# Nanobody variants against a bacterial virulence factor domain-containing protein

Target, a bacterial virulence factor domain-containing protein (possibly one domain of it): MTSRQGRSRNRRSRSELVVIYWRDIPAQVTARFGEEKMAVTLHRRFQAAIDRAAMVAGKKTYDEYISEWRRTSRPCQGNVEEEARRAAARLEQEYPSDRVRAIASNGGFEESASEEGTS

Starting nanobody, numbered sequentially rather than by an antibody scheme: QVQLQESGGGLVQAGGSLRLSCAASGSDFSNAFMGWYRQAPGKQREFVAISRKENIEYAGSVKGRFTISRDNAKNTVYLQMNSLEPEDTAVYYCNVRQYTDDYWGQGTQVTVSA

Folding the sequences together gives this model.
């Protein structure tokens, strides 16, 4: 991959894919490469589930709510638009409405992780 | 690029009113928290008000006198400040919090004379 012009490999090899979660519920995907950036907000059911999860968890105040946002990242290849759209589509598929509702009803944690809230 | 543009500050007599505005651009902020903080000389910046959908919170010192509102179509948050007191004198900062990102305006001066 370094063979064409050498310089182009650095742009592709430095891409980053970021997923933003509220507890275990995803909300947005961003892919970055240098100055290029593509953000994809997931279907509105995810934010609705986050809002329900916050209510179930008793995260009533602004500070309590915002403290639960987290980001994950991993390196990815090249094309920020393709990477962002592909990752968003995978998340949409991996989180059907039934799964999202169950996480929300459990205060934003996937069932196996938080029966007692000790993690 | 996210930008926040504040306006509406100035000098007002005690008991008077001012309306602050903050227009945000560079992203869709419909699900973000938008709000106001203030900083008086020699003091730490303090919370004033925040708004997101049905969630509205006020600092106790301004409750009943200040009203936050927003226009999501314009990405704009407002602070209506009534019954102003000299203790409300401060630089007022617009704040937008979206996911893990935190954005601040440059501030607008509010001065309340006795």
């Amino acid at each position: 991959m370094t063979s064409r012009q050498g310089r182009s490999r650095n742009r592709r090899s430095r891409s980053e894919l970021v997923v933003i979660y509220w507890r275990d519920i995803p909300a947005q995907v961003t892919a970055r490469f240098g100055e290029e950036k593509m953000a994809v907000t997931l279907h509105r059911r995810f934010q609705a589930a986050i809002d329900r999860a916050a209510m179930v968890a008793g995260k009533k105040t602004y500070d309590e709510y915002i403290s639960e946002w987290r980001r994950t990242s991993r390196p990815c290849q090249g094309n920020v638009e393709e990477e962002a759209r592909r990752a968003a589509a995978r998340l949409e598929q991996e989180y059907p409405s039934d799964r999202v509702r169950a996480i929300a009803s459990n205060g934003g944690f996937e069932e196996s992780a938080s029966e007692e809230g000790t993690s | 690029q996210v930008q926040l543009q504040e306006s509406g500050g100035g000098l007002v007599q005690a008991g008077g009113s001012l309306r602050l505005s903050c227009a945000a651009s560079g992203s869709d902020f419909s699900n973000a928290f938008m709000g106001w903080y203030r900083q008086a000389p020699g003091k730490q910046r303090e919370f004033v008000a925040i708004s997101r959908k049905e969630n509205i919170e006020y600092a106790g010192s301004v409750k009943g006198r200040f009203t936050i509102s927003r226009d999501n179509a314009k990405n704009t948050v407002y602070l209506q400040m009534n019954s102003l007191e000299p203790e409300d004198t401060a630089v007022y900062y617009c704040n937008v919090r979206q996911y893990t990102d935190d954005y601040w305006g440059q501030g607008t001066q509010v001065t309340v004379s006795a």

All structures were computed, and every statement about binding rests on a prediction, not a measurement.

## CDR1 and CDR2 at the target's helices

The first candidate carried I50M in CDR2, where the binder's Ile50 lay against the target's helical Tyr62. It ranked worse than the starting design, which remained the working design. Met50 still touched Tyr62, and the binder's Asn95 gained a hydrogen bond to that tyrosine. These contacts did not explain the loss, although a flexible methionine may support the ring less firmly than isoleucine.

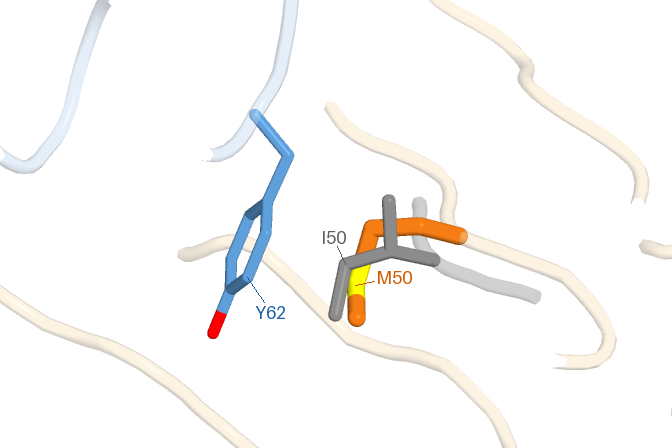
I50M beside the target's Tyr62, with the old side chain in gray, the new one in orange and target residues in blue. These views use one predicted model apiece and draw its polar contacts as dashes; only those that persist from model to model count as bonds in the text.

In F33W+R52K, the CDR1 swap replaced a phenylalanine resting on the target's Tyr62, Tyr65 and Ile66, and the CDR2 swap replaced an arginine salt-bridged to the target's Asp51. The pair was predicted to be tolerated, without improvement, and was not kept. Trp33 held the tyrosines but lost Ile66, while Lys52 preserved the bridge. Either both swaps were neutral or their effects cancelled.

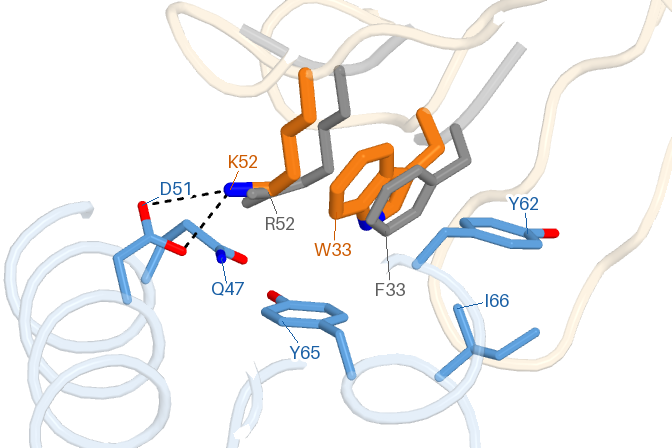
F33W+R52K with the target's Gln47, Asp51, Tyr62, Tyr65 and Ile66.

## CDR3 and the target's strands

T100I+D101E altered adjacent CDR3 residues. Thr100 only grazed the target's strand residues Ile20, Trp69 and Arg71, and Asp101 had no persistent partner. The result was a predicted gain, and this became the working design. Ile100 settled against those strand residues, whereas Glu101 remained free. Fuller hydrophobic burial at position 100 was the likelier cause, though neither swap was tested alone.

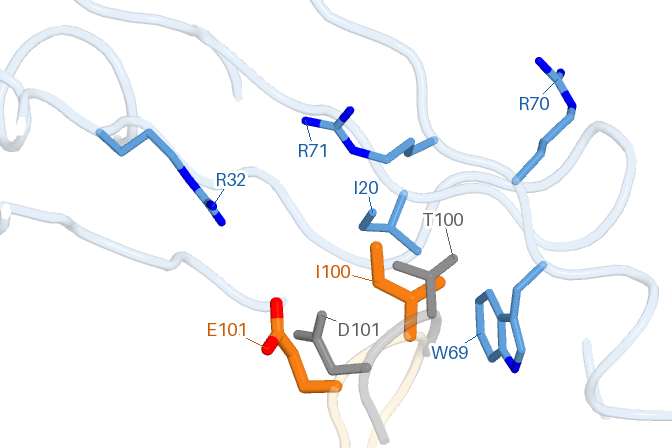
T100I+D101E with the target's Ile20, Arg32, Trp69, Arg70 and Arg71.

R97K+E101R shortened the binder's Arg97, which lay along the target's Tyr62 and Ile66, and reversed the charge of the unengaged Glu101. This candidate ranked far worse. Lys97 retained only Tyr62, and Arg101 brushed the target's Thr41. Elsewhere, the binder's Asn31, Phe33 and Lys53 lost their respective contacts with the target's Gln47, Ile66 and Asp51. Such scattered losses suggested a shifted binding position, for which either swap could have been responsible.

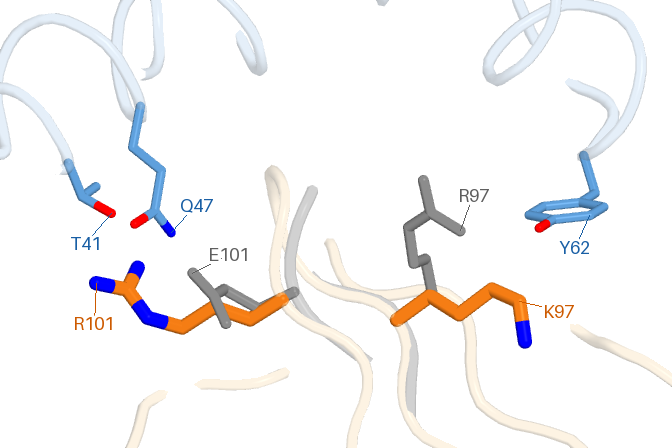
R97K+E101R with the target's Thr41, Gln47 and Tyr62, the earlier binder overlaid on the new pose.

## The nonpolar contacts of CDR1 and CDR3

F33S+I100L changed both the binder's ring on the target's Tyr62, Tyr65 and Ile66 and its isoleucine on the target's Ile20, Trp69 and Arg71. A large predicted loss followed, and the binder could not be placed reliably. Serine offers little of phenylalanine's nonpolar surface, which made it the more obvious suspect, but leucine's different branching may also have mattered.

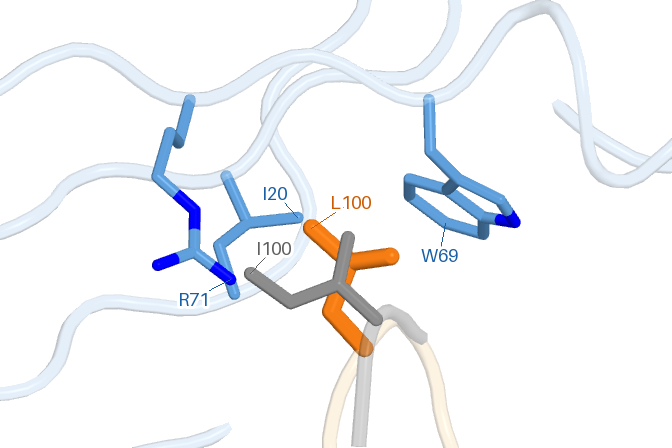
The I100L swap with the target's Ile20, Trp69 and Arg71.

Another candidate, F33L+Y99W, replaced the same CDR1 ring together with CDR3's Tyr99, which touched the target's Ile20, Ala27, Gln28 and Trp69. It was predicted to be severely damaging and yielded no dependable complex. Leucine lacks a flat face to lay against tyrosines, and tryptophan may have been too bulky for the strand surface.

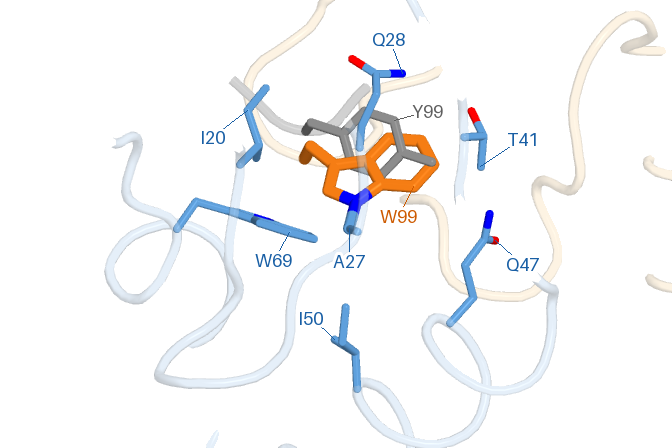
The Y99W swap with nearby target residues, including Ile20, Ala27, Gln28 and Trp69.

F33H+Y99W put a smaller, more polar ring in place of the binder's Phe33 at the target's tyrosines, again replacing Tyr99 on the strands. It too ranked far worse, with an uncertain binding position. Because this candidate and the previous one shared Trp99, the cost of shrinking residue 33 could not be separated from that of enlarging residue 99.

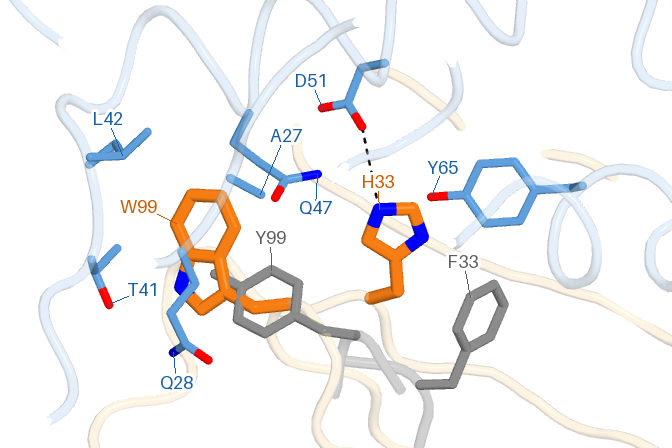
F33H+Y99W with target residues including Ala27, Gln28, Gln47, Asp51 and Tyr65.

F33W was then made alone, enlarging the ring that met the target's Tyr62, Tyr65 and Ile66. It was predicted to be advantageous and entered the working design. Trp33 kept the tyrosines and exchanged Ile66 for the target's loop residue Thr61, so the broader indole probably covered this patch better. In hindsight, R52K may have masked a benefit in the earlier pairing, although CDR3 had also changed since then.

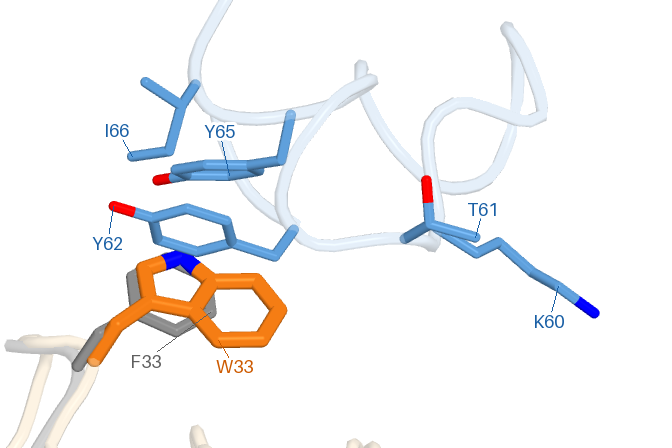
F33W with the target's Lys60, Thr61, Tyr62, Tyr65 and Ile66.

## Around the target's Tyr62 and Trp69

In CDR2, Glu57 lay against the target's Thr61 and Tyr62 and hydrogen-bonded to the Tyr62 backbone. E57N+Y99F shortened and neutralized it while removing the hydroxyl from the binder's Tyr99 on the strands. The pair gave a predicted loss. Asn57 made only glancing contact, without the hydrogen bond, and was probably too short. Phe99 left the target's Ile20, kept Ala27, Gln28 and Trp69, and formed a hydrogen bond from its own backbone to Trp69.

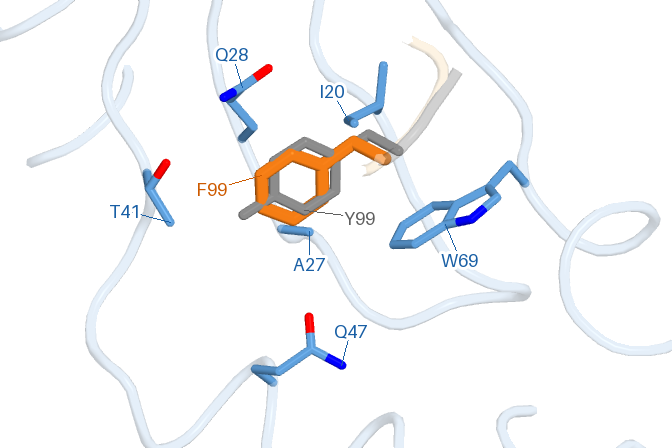
The Y99F swap with target residues including Ile20, Ala27, Gln28 and Trp69.

R97V placed a small hydrophobic residue where the binder's arginine touched the target's Tyr62 and Ile66. The ranking was essentially unchanged, and the swap was not adopted. Val97 reached only Tyr62, which implied that neither arginine's charge nor its Ile66 contact was essential.

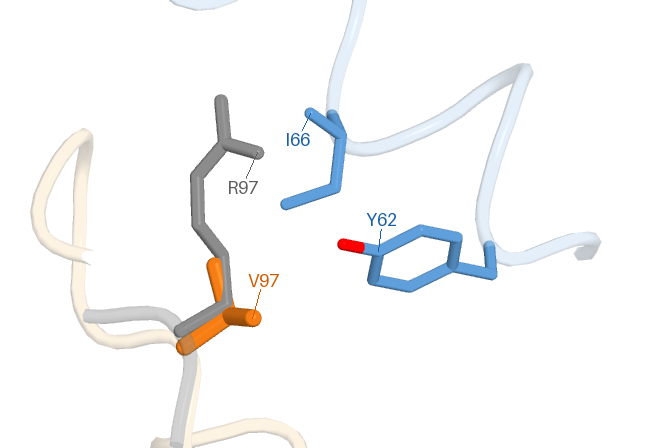
R97V with the target's Tyr62 and Ile66.

R97H+Y99F replaced that same arginine at the target's Tyr62 and Ile66, along with the binder's tyrosine on the strands. The candidate ranked better, and both swaps were carried forward. His97 kept arginine's partners and added a hydrogen bond to Tyr62, while Phe99 again traded the Ile20 contact for a backbone hydrogen bond to Trp69. Histidine's compact polar ring plausibly suited a tyrosine neighbor, but the credit could not be divided between the swaps.

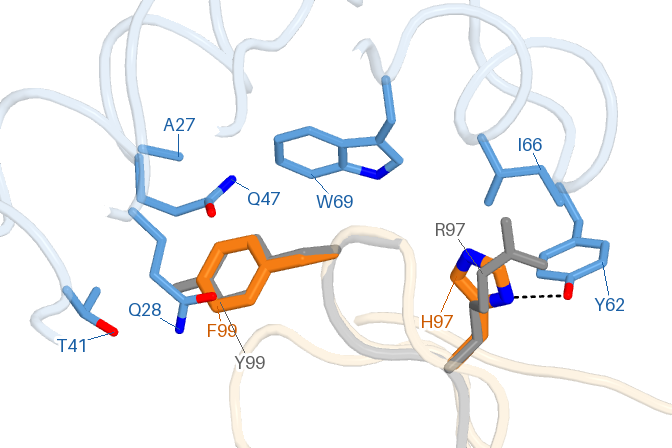
R97H+Y99F with target residues including Ala27, Gln28, Tyr62, Ile66 and Trp69.

W33F+F99M changed the binder's Trp33, on the target's Thr61, Tyr62 and Tyr65, and its Phe99, on Ala27, Gln28 and Trp69. The predicted loss was large. Phe33 returned from Thr61 to Ile66, and Met99 added Ile20 but lacked the backbone hydrogen bond. Giving up the indole probably cost something, and a flexible methionine may have seated CDR3 less firmly than a ring.

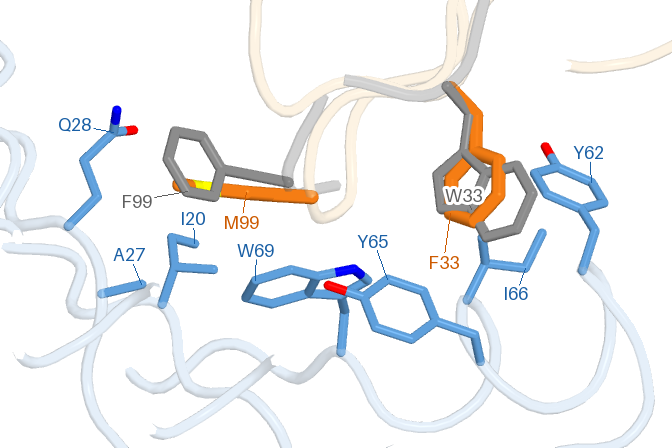
W33F+F99M with target residues including Ile20, Tyr62, Tyr65, Ile66 and Trp69.

E57Y+F99Y replaced the binder's glutamate at the target's Thr61 and Tyr62 and restored the hydroxyl to its ring beside Trp69. This combination ranked worse. Tyr57 kept Thr61 but left Tyr62, bonding instead to the backbone of the target's Lys60. Tyr99 regained Ile20 while retaining the Trp69 hydrogen bond, and the binder's Arg52 gained a hydrogen bond to the target's Tyr65. With position 99 so well engaged, losing the glutamate's hold on Tyr62 seemed the likelier cause.

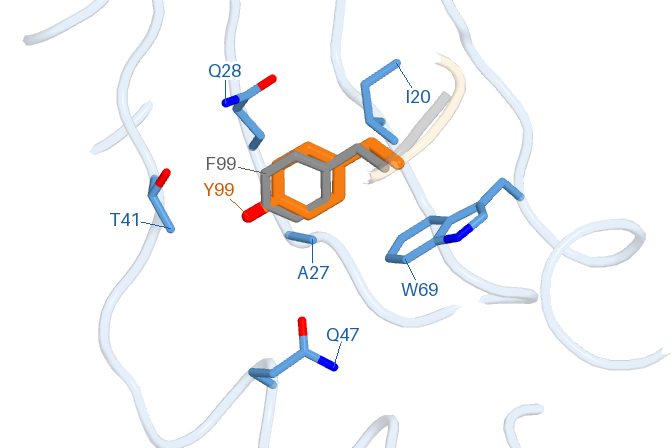
The F99Y swap with target residues including Ile20, Ala27, Gln28 and Trp69.

E57V changed only the binder's Glu57, with its contacts to the target's Thr61 and Tyr62 and its bond to the Tyr62 backbone. It was predicted to be strongly damaging. Val57 had no lasting contact with the target. Together with the asparagine and tyrosine variants, this suggested that the site needed glutamate's reach and its ability to accept a backbone hydrogen bond.

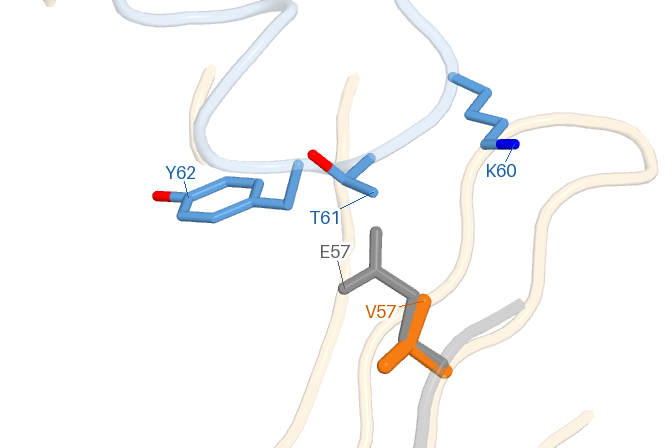
E57V with the target's Lys60, Thr61 and Tyr62.

## Helix and strand contacts across the CDRs

I50A+R52G truncated the binder's Ile50, next to the target's Tyr62, and its Arg52, which now touched the target's Tyr65 as well as bridging to Asp51. The candidate ranked far worse, and no trustworthy arrangement of the complex emerged. Removing nonpolar support and a charge pair together probably undermined CDR2, and glycine may also have loosened the loop.

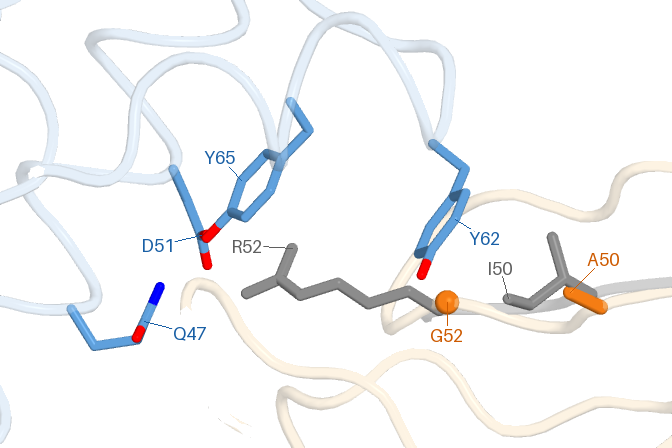
I50A+R52G with the target's Gln47, Asp51, Tyr62 and Tyr65, the variant overlaid on the earlier design's pose.

I100Y introduced an aromatic ring where the binder's isoleucine met the target's Ile20, Trp69 and Arg71. The outcome was a predicted loss. Yet Tyr100 kept those partners, added the target's Arg70, and hydrogen-bonded to the backbone of Trp69 and Arg70. The binder's Glu101 also bridged to the target's Lys37, while Phe99 gained Ile20 but lost its backbone bond to Trp69. The bulkier residue may have displaced CDR3, and the extra contacts evidently did not compensate.

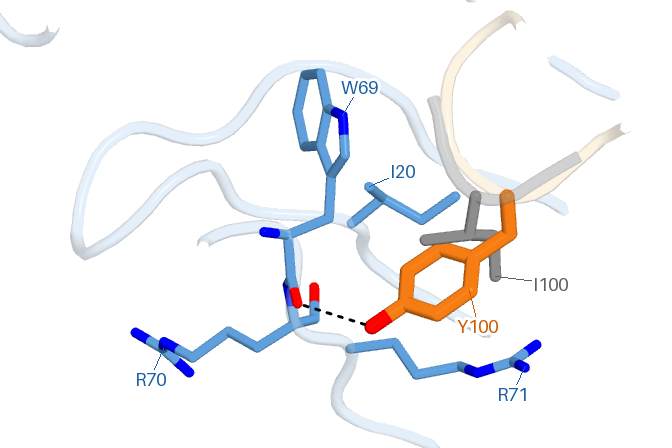
I100Y with the target's Ile20, Trp69, Arg70 and Arg71.

N31G+H97T removed the CDR1 side chain touching the target's Gln47 and replaced the CDR3 histidine at the target's Tyr62 and Ile66. It was predicted to be damaging. Gly31 no longer engaged the target, whereas Thr97 reproduced histidine's contacts, hydrogen bond included, and the binder's Phe99 picked up Ile20. This pointed toward position 31, without excluding a cost from threonine.

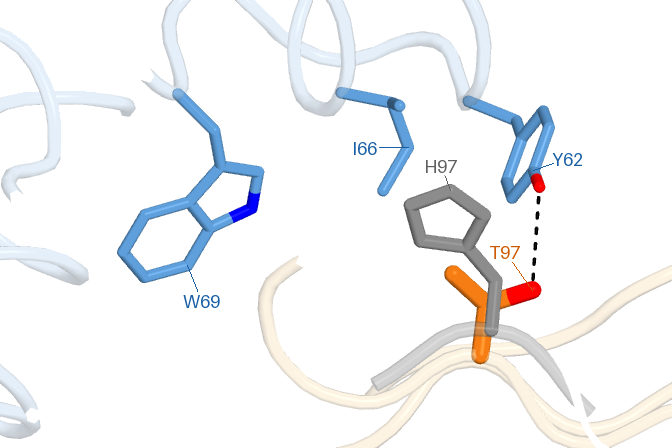
The H97T swap with the target's Tyr62, Ile66 and Trp69.

I50V+R52Q trimmed the binder's isoleucine at the target's Tyr62 and neutralized its arginine at Asp51 and Tyr65. The pair ranked worse. Val50 still met Tyr62, but Gln52 only skimmed the target's Gln47, Asp51 and Tyr65. The missing salt bridge was the most plausible explanation, consistent with the earlier tolerance of a pair containing Lys52.

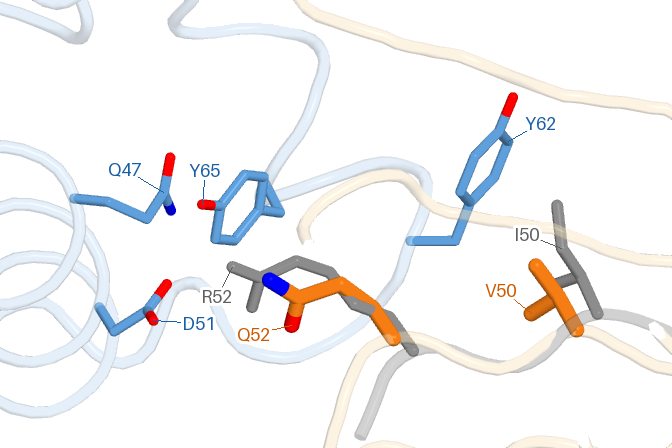
I50V+R52Q with the target's Gln47, Asp51, Tyr62 and Tyr65.

N31L+W33F altered CDR1 at Asn31, beside the target's Gln47, and at Trp33, on the target's Thr61, Tyr62 and Tyr65. It produced a large predicted loss. Leu31 still touched Gln47, while Phe33 held only the tyrosines. New links appeared between the binder's Asp28 and the target's Arg44 (a salt bridge) and between the binder's Asn55 and the target's Lys60 backbone (a hydrogen bond). The smaller ring probably contributed again, and leucine may have been a poor match for polar Gln47.

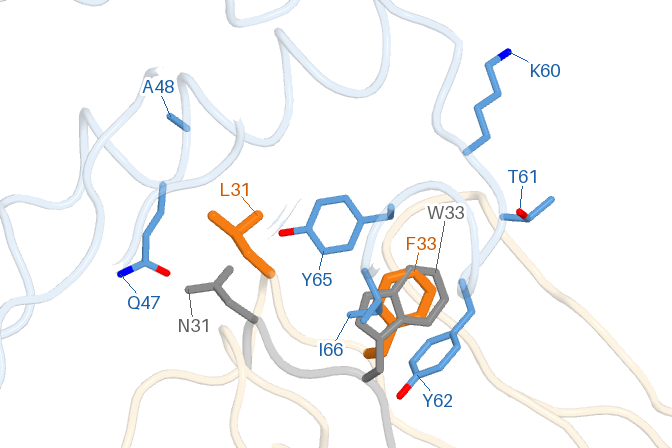
N31L+W33F with target residues including Gln47, Thr61, Tyr62 and Tyr65.

## The resulting complex

The best design overall was the working design reached with R97H+Y99F. It carried F33W+R97H+Y99F+T100I+D101E, ranked far better than the start and had a confidently predicted interface.

Its sequence was: QVQLQESGGGLVQAGGSLRLSCAASGSDFSNAWMGWYRQAPGKQREFVAISRKENIEYAGSVKGRFTISRDNAKNTVYLQMNSLEPEDTAVYYCNVHQFIEDYWGQGTQVTVSA

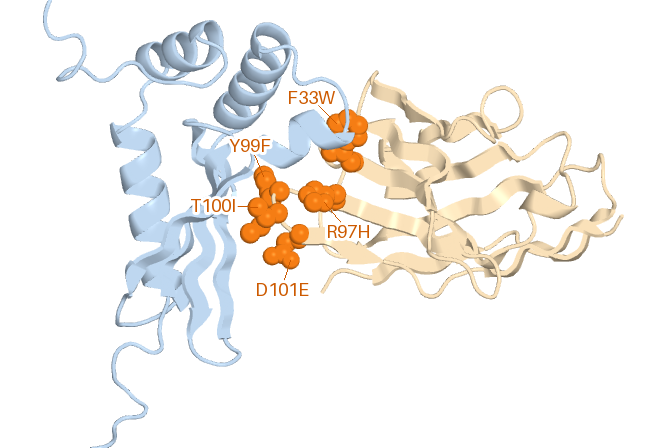
The whole final complex, with the target in pale blue, the binder in pale orange and side chains differing from the start as orange spheres.

## What the target wants from a binder

The predictions favored surrounding the target's Tyr62 with a broad aromatic at binder position 33, preferably tryptophan, a branched hydrophobic residue at 50 and glutamate at 57, bonded to the target's backbone. Position 97 was more permissive, with a hydrogen-bonding histidine in the best design. The target's Asp51 was met by positive side chains at binder positions 52 and 53, and its Gln47 by asparagine at 31. On the strands around the target's Trp69, the preferred designs had phenylalanine or tyrosine at binder position 99 and a compact hydrophobic isoleucine at 100.

The clearest swaps to avoid, each predicted to be damaging alone, were valine at 57, methionine at 50 and tyrosine at 100. Paired swaps also argued, less directly, against smaller residues at 33, glycine or leucine at 31, uncharged residues at 52, tryptophan or methionine at 99, and R97K+E101R. Added contacts did not reliably bring a predicted gain, particularly when an existing backbone hydrogen bond was lost.